Student: The target is a DUF2147 domain-containing protein from Bacteroidota, with this sequence: MRNWLVVLSLFAGLQSFAQNEILGTWYNDIKSSKIEIYEEKGLYYGRIIWLEDPANSDGSTPRVDEFNEDPALTKRQLMNLVILKELKWNSSEKEWQEGTIYDPNNGKTYECYCLLQEDGTLYFKGYVLGITWLGRSTVWTRA

The starting minibinder is: DLTPEEERRATAEFERVIKALKRRYMERVEEIRRRGLGERAEREAQAEFIDELLDAAERIGARRYAELFREVRREHREEAARQ

Predicted structure:
Amino acid sequence: MRNWLVVLSLFAGLQSFAQNEILGTWYNDIKSSKIEIYEEKGLYYGRIIWLEDPANSDGSTPRVDEFNEDPALTKRQLMNLVILKELKWNSSEKEWQEGTIYDPNNGKTYECYCLLQEDGTLYFKGYVLGITWLGRSTVWTRA
Amino acid sequence: DLTPEEERRATAEFERVIKALKRRYMERVEEIRRRGLGERAEREAQAEFIDELLDAAERIGARRYAELFREVRREHREEAARQ
């Protein structure tokens, strides 16, 4: 007599971590950076922890937020910059929603949501004007 | 080519213009839904809105917005073709 109940309890345990499955380190879509996604007080954030190219457009280092629209912010380093902010888990839609993502290549902040795809990749939609379809999608891969 | 300062000015001007475009789009969507005209009518309104945003961005010189809306238009057309 084989006991298969142990296998069923292992699957039940995996379901309890759904909202935390995005935690960890991700490559952005073109693999120019790695972003660490973390949780803080029930919300989800992401910070740059690695840059493929360490130099500014003029070749200088360290790499800074040179394209930011606010002149007071153009000298801050990109390393450790929190670019993904305040995503909130929605269990009925199985998405992290109503966050923001900052793109240091153009200095713009977008509203965003994301979801895990069946292949383990992370689909992001960055949108404007509060209109979720009015935006651009990208896919991040686990590092 | 625009200097960084000229590009920032164009972006600010474009943001003022999109407020009016968004208001008209939202009014049109509300009308479509109130009359029950269906998803095809909503998709057509979306396509026209994207074209208006892109035309304004290109005319004003808001290059980063123009790039975004070209990508949005591409994705929107691809989704329509799959239906």

Tutor: The structures and binding effects here may be plausible, but all are computed predictions rather than measurements.

Student: What happens when the binder takes K22L, F49I, Y65W and E71K together?

Tutor: That candidate ranks far lower, so the start remains the working design. Binder position 22 loses its hydrogen bond to the backbone of target L129, and I49 touches target W133 but no longer I131. K71 replaces a salt bridge to target R136 with a like charge. W65 gains contacts, but its own effect can't be separated from these losses.

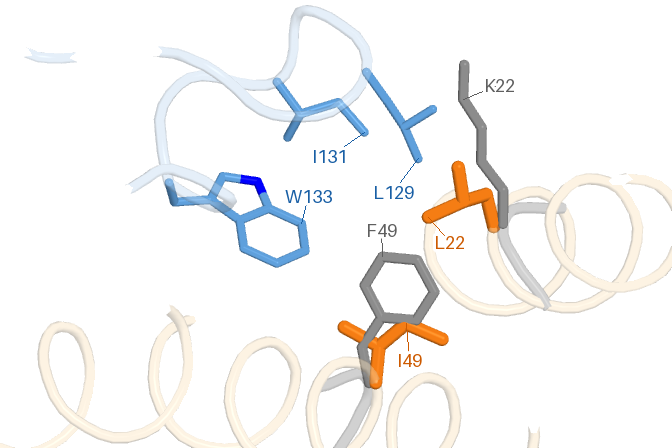
K22L and F49I near target L129, I131 and W133, with the old binder overlaid on the new pose, old side chains gray, new ones orange and target residues blue. These views use one predicted model apiece and draw its polar contacts as dashes; the discussion ignores those that don't recur across predictions.

Student: What about L2R, T11S, Q46R and I50V?

Tutor: This ranks higher and becomes the working design. In the binder's second helix, R46 and V50 lie against target W133 as their predecessors did, and binder H76 now joins them. Positions 2 and 11 have little or no target contact. Closer packing around the tryptophan may help, but no single mutation can take the credit.

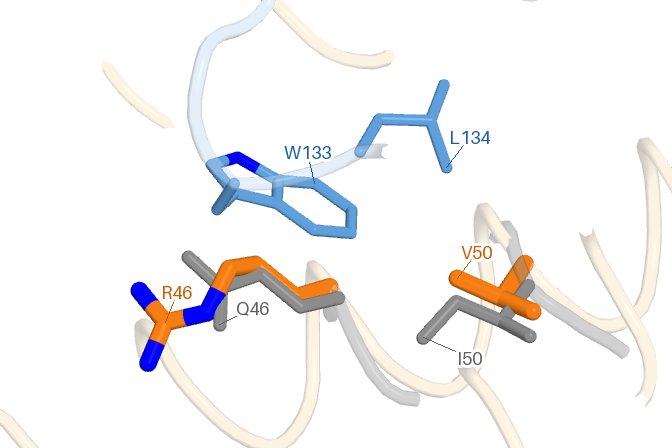
I50V and Q46R beside target W133 and L134.

Student: How do P4L, I18V, L68Y and E71R fare?

Tutor: Far lower than the working design. Binder L4 and V18 keep the old contacts, and Y68 adds hydrogen bonds to the backbone of target L134 and G135. However, R71 drops the salt bridge to target R136, and binder L53 leaves target L134. The reversed charge and the bulky ring at 68 are both suspects.

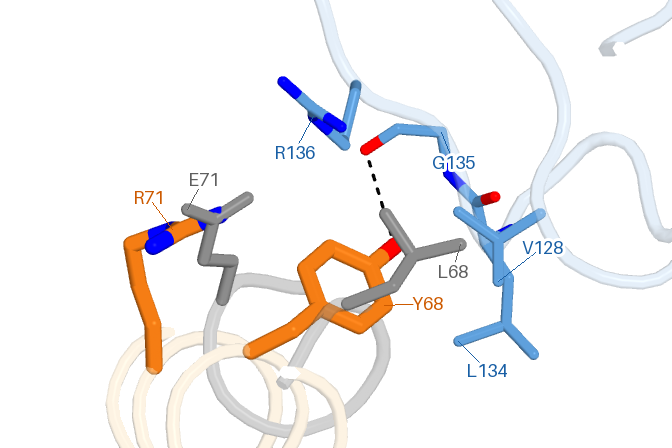
L68Y and E71R with target V128, L134, G135 and R136.

Student: And F49N with E71L?

Tutor: The ranking falls a long way, and the pose shifts. Binder N49, small and polar, loses target I131, while L71 touches target R136 but cannot pair with its charge. Binder E15 also loses its salt bridge to target K108. Either mutation could be responsible.

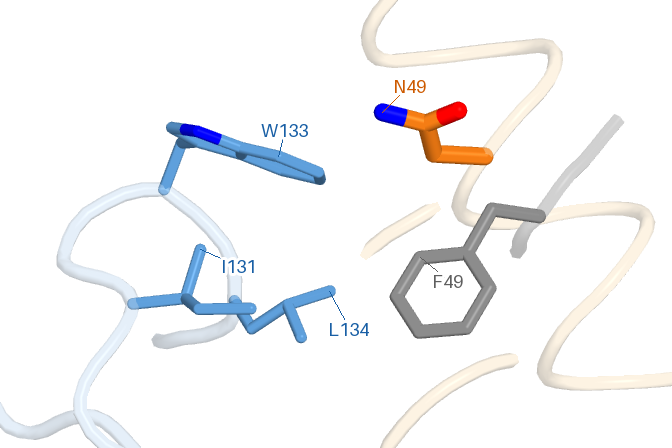
F49N near target I131, W133 and L134.

Student: Suppose the changes are Y25F, F49Y, L53F and E71D.

Tutor: They rank far lower, again with a shifted pose. Without its hydroxyl, binder F25 cannot hydrogen-bond to target W133, and Y49 has no steady target contact. F53 trades target L129 for I131, while D71 keeps the salt bridge. Altering neighboring side chains together may spoil the fit around the target's hydrophobic loop.

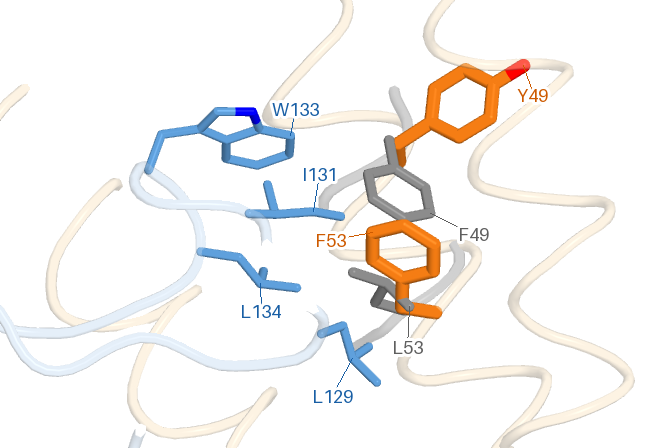
L53F and F49Y with target L129, I131, W133 and L134.

Student: What does R64L do alone?

Tutor: It ranks higher and is carried forward. In the third helix, binder R64 had a salt bridge to target E69 and a hydrogen bond to the backbone of N106; leucine simply rests against N106. The bridge from binder E15 to target K108 goes too. Those losses don't explain a gain, though removing a positive charge near K108 might.

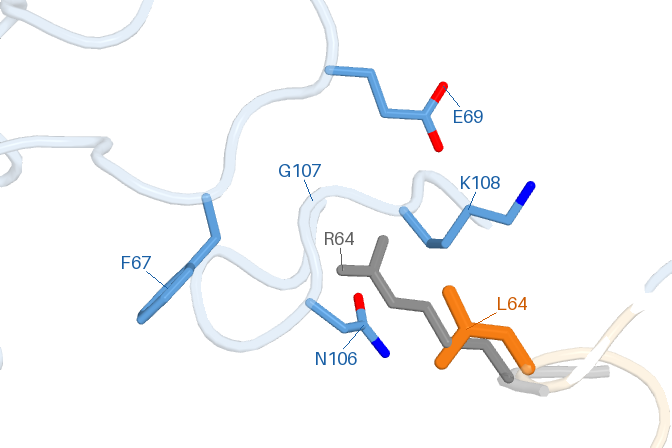
R64L among target F67, E69, N106, G107 and K108.

Student: Does R8G matter?

Tutor: It ranks about the same, and R8 stays. In this working design, neither arginine nor glycine at that first-helix position steadily touches the target, so there is little to lose.

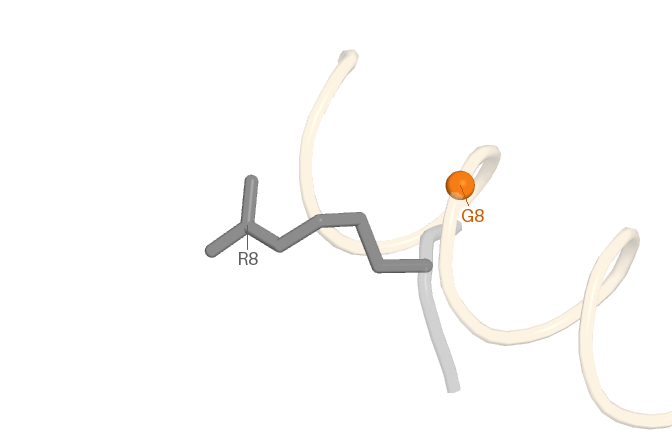
R8G with the old binder overlaid on the new pose and no target residue close enough to draw.

Student: What about F49V by itself?

Tutor: That ranks far lower. The binder's phenylalanine spans target I131 and W133, whereas valine reaches only W133. Binder K22 also loses I131, and V72 loses W133. This mutation isolates position 49, and suggests that being hydrophobic is not enough there: the ring's reach seems to support the surrounding packing.

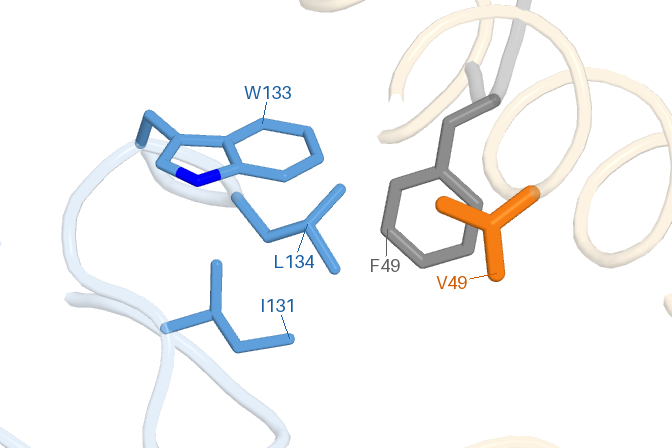
F49V beside target I131, W133 and L134.

Student: And L68T?

Tutor: Also far lower. Binder L68 lies across target V128, G135 and R136, but the shorter, more polar threonine retains only G135. Binder Y25 loses target I131 as well. Leucine probably fills this nonpolar space well, given that the much larger tyrosine also appeared in a low-ranking candidate.

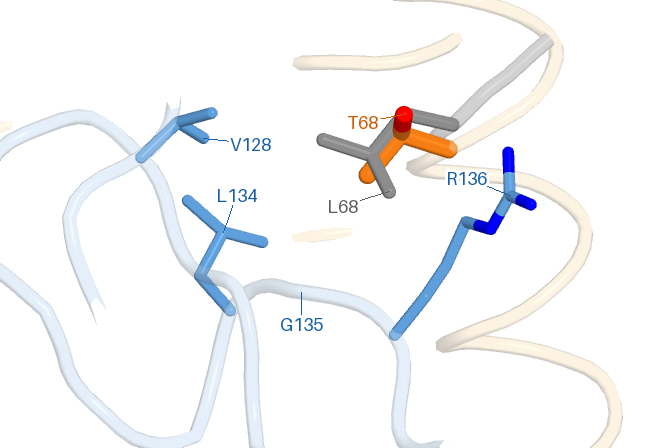
L68T with target V128, L134, G135 and R136.

Student: How does K22N do with E71D?

Tutor: The pair ranks well below the working design, a large drop. Binder N22 loses the hydrogen bond to target L129's backbone and only grazes I131, and Y25 loses its hydrogen bond to target W133. D71 still pairs with target R136. That points toward the loss of lysine's long reach, although the shorter acid may contribute.

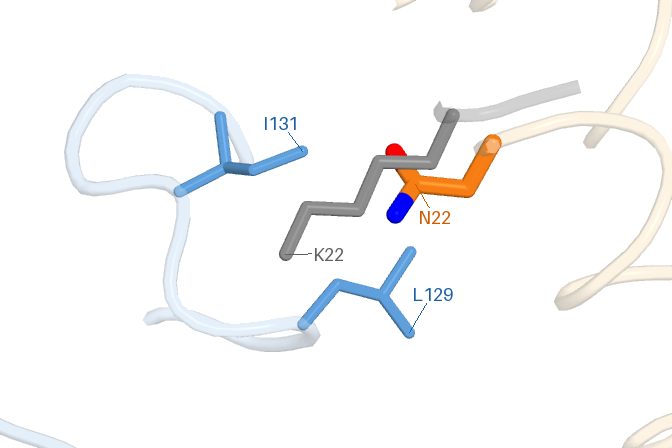
K22N near target L129 and I131.

Student: V72L adds just one carbon. What follows?

Tutor: A far lower ranking. Binder V72 nestles against target W133, L134 and G135, while leucine keeps only L134. The third helix passes close to the target here, and a longer, differently branched side chain probably cannot sit in the same space.

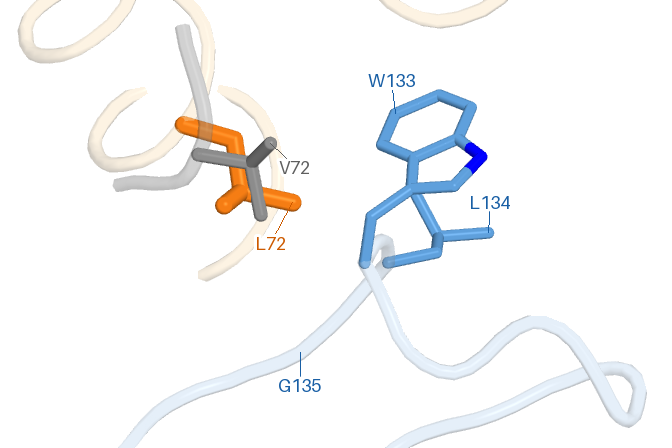
V72L against target W133, L134 and G135.

Student: What about E7R and L64T?

Tutor: Together they rank higher, giving a new working design. Binder T64 keeps the contact with target N106 and adds K108, while position 7 has no steady contact before or after. A small polar residue may suit this polar edge, but a charge effect from E7R cannot be excluded.

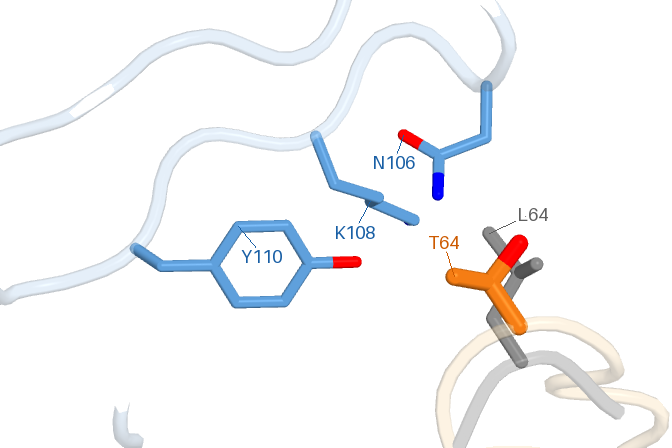
L64T with target N106, K108 and Y110.

Student: Is R8G any different on this background?

Tutor: Again the ranking is essentially unchanged, and it is not adopted. Binder G8 just brushes target E69, and binder P4 picks up target P71. These peripheral contacts seem to count for little.

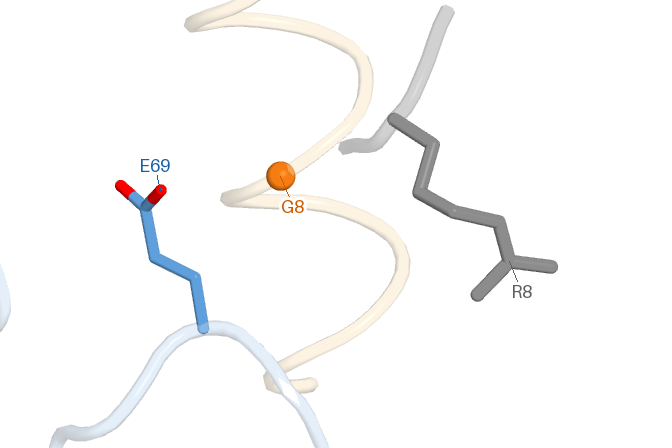
R8G near target E69, with the old binder overlaid on the new pose.

Student: What do E39P and I60V do?

Tutor: They rank level with the working design, which stays. Both lie in the binder's second helix, without steady target contact. Binder T64 loses its touch on target N106 at no evident cost.

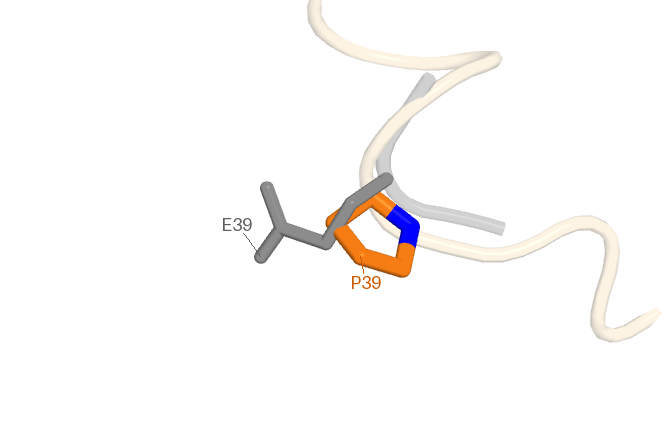
E39P, with no target residue close enough to draw.

Student: And H76Q?

Tutor: It ranks neither higher nor lower to any real degree, so H76 is kept. The binder's histidine lies against target W133, and glutamine hardly reaches it. That contact therefore looks dispensable, which weakens it as an explanation for the earlier gain.

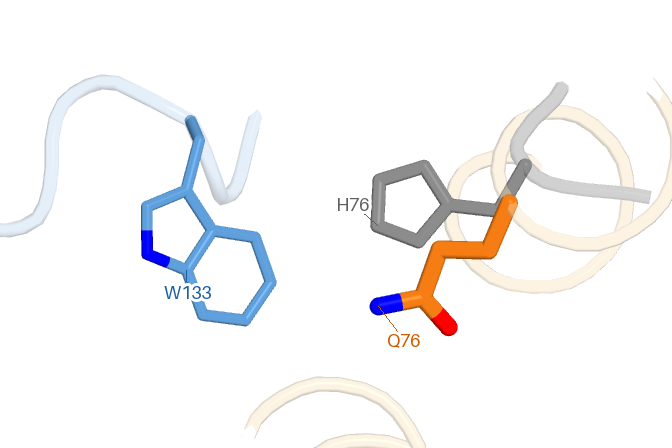
H76Q beside target W133.

Student: What if R46Y and E75Y go in together?

Tutor: The candidate ranks far lower, and its placement on the target is too uncertain to read new contacts from. Before, binder R46 lay on target W133 and E75 skimmed G135. Rigid rings might crowd that region, but this is a guess.

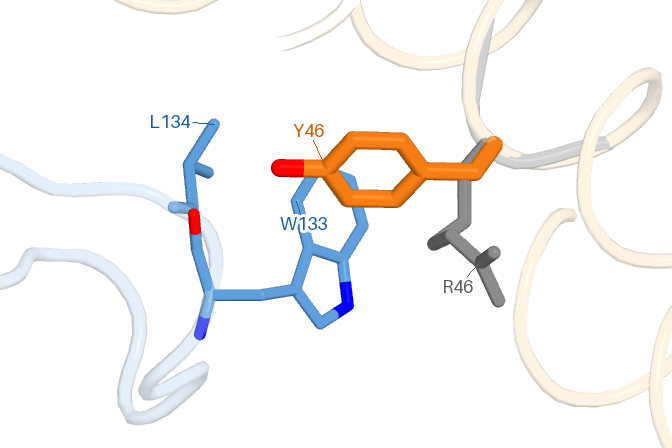
R46Y near target W133 and L134, with the variant overlaid on the earlier design's pose.

Student: How about F49Y, V50I, E71K and V72I?

Tutor: These rank far lower. Binder Y49 and I50 preserve their contacts, but I72 loses target W133, and L68 loses target G135. K71 puts a positive charge beside target R136, and a new salt bridge from binder E75 to that arginine does not rescue the candidate. Charge reversal and extra bulk at 72 are plausible causes, though the hydroxyl at 49 is not cleared.

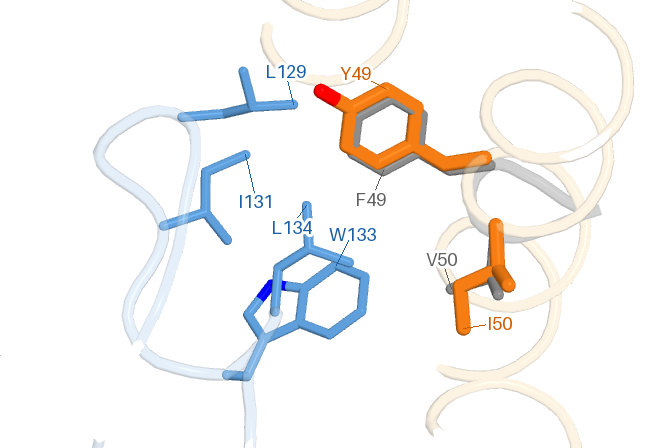
F49Y and V50I with target L129, I131, W133 and L134.

Student: What comes of E13A, M26D, I32L and R46Q?

Tutor: The ranking holds about steady, and none is carried forward. Binder positions 13, 26 and 32 have no steady target contact, and Q46 lies on target W133 as arginine did, so its charge seems unnecessary. Binder K22 loses its hydrogen bond to target L129 while contacts appear elsewhere, suggesting that this bond alone does not explain the earlier results at 22.

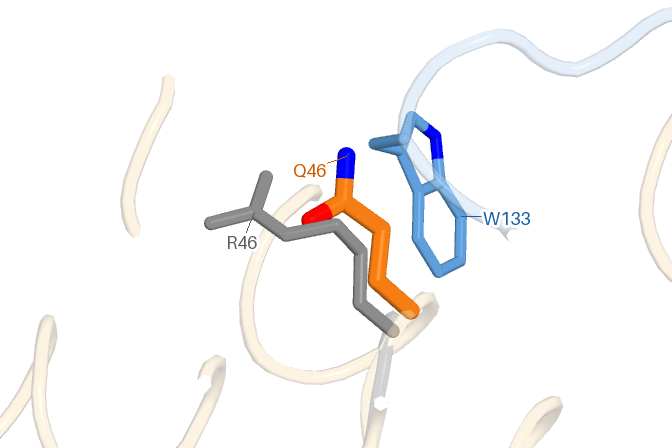
R46Q beside target W133.

Student: And Y65F with F69I?

Tutor: Much the same ranking, so the working design stands. Binder F65 only grazes target V128 and L129, where tyrosine sat against V128, and I69 meets target L134 as phenylalanine did. These third-helix positions appear to tolerate some hydrophobic variation.

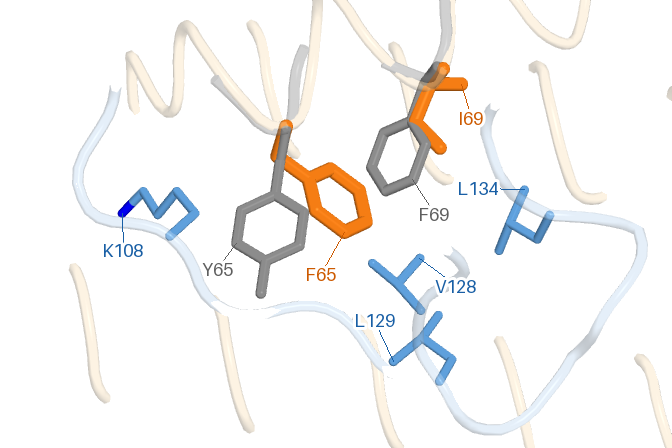
F69I and Y65F with target K108, V128, L129 and L134.

Student: Which design is best overall?

Tutor: The one carrying L2R, E7R, T11S, Q46R, I50V and R64T, the last reached by way of leucine. It ranks far higher than the start, with a confidently predicted interface. Its sequence is: DRTPEERRRASAEFERVIKALKRRYMERVEEIRRRGLGERAEREARAEFVDELLDAAERIGARTYAELFREVRREHREEAARQ

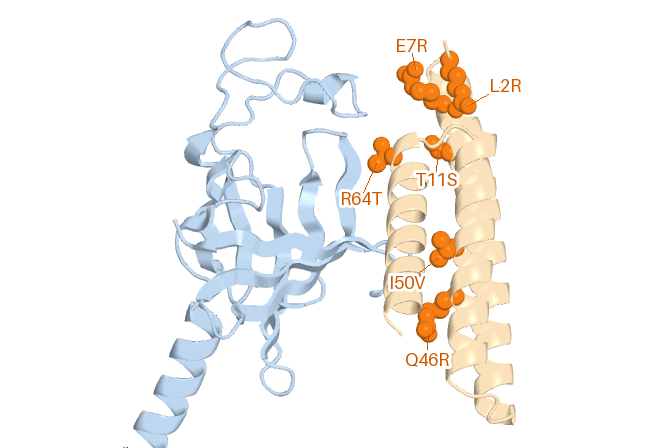
The final complex, with the target pale blue, the binder pale orange and side chains that differ from the start as orange spheres.

Student: So what does this target want from a binder?

Tutor: The predictions favor a closely fitted hydrophobic surface around target V128, L129, I131, W133, L134 and G135. The clearest evidence, from single mutations, is for binder F49, whose ring spans I131 and W133; L68, which reaches from V128 to R136; and the compact V72. Binder I18, V50 and L53 add nonpolar packing, though none was changed alone.

Around that core, the predictions favor a long K22 by target L129 and I131, Y25 with its hydrogen bond to W133, and E71 opposite R136. Every candidate that changed those ranks far lower, but always with other mutations present. At binder position 64, beside target N106 and K108, an uncharged residue is preferred to arginine. Position 46 accepts arginine or glutamine, and 65, 69 and 76 allow some variation.

They argue against shrinking 49 or 68, enlarging 72 and, less certainly, putting a positive charge at 71 or tyrosines at both 46 and 75. Here, preserving the shape of the core appears to matter more than adding polar bonds around it.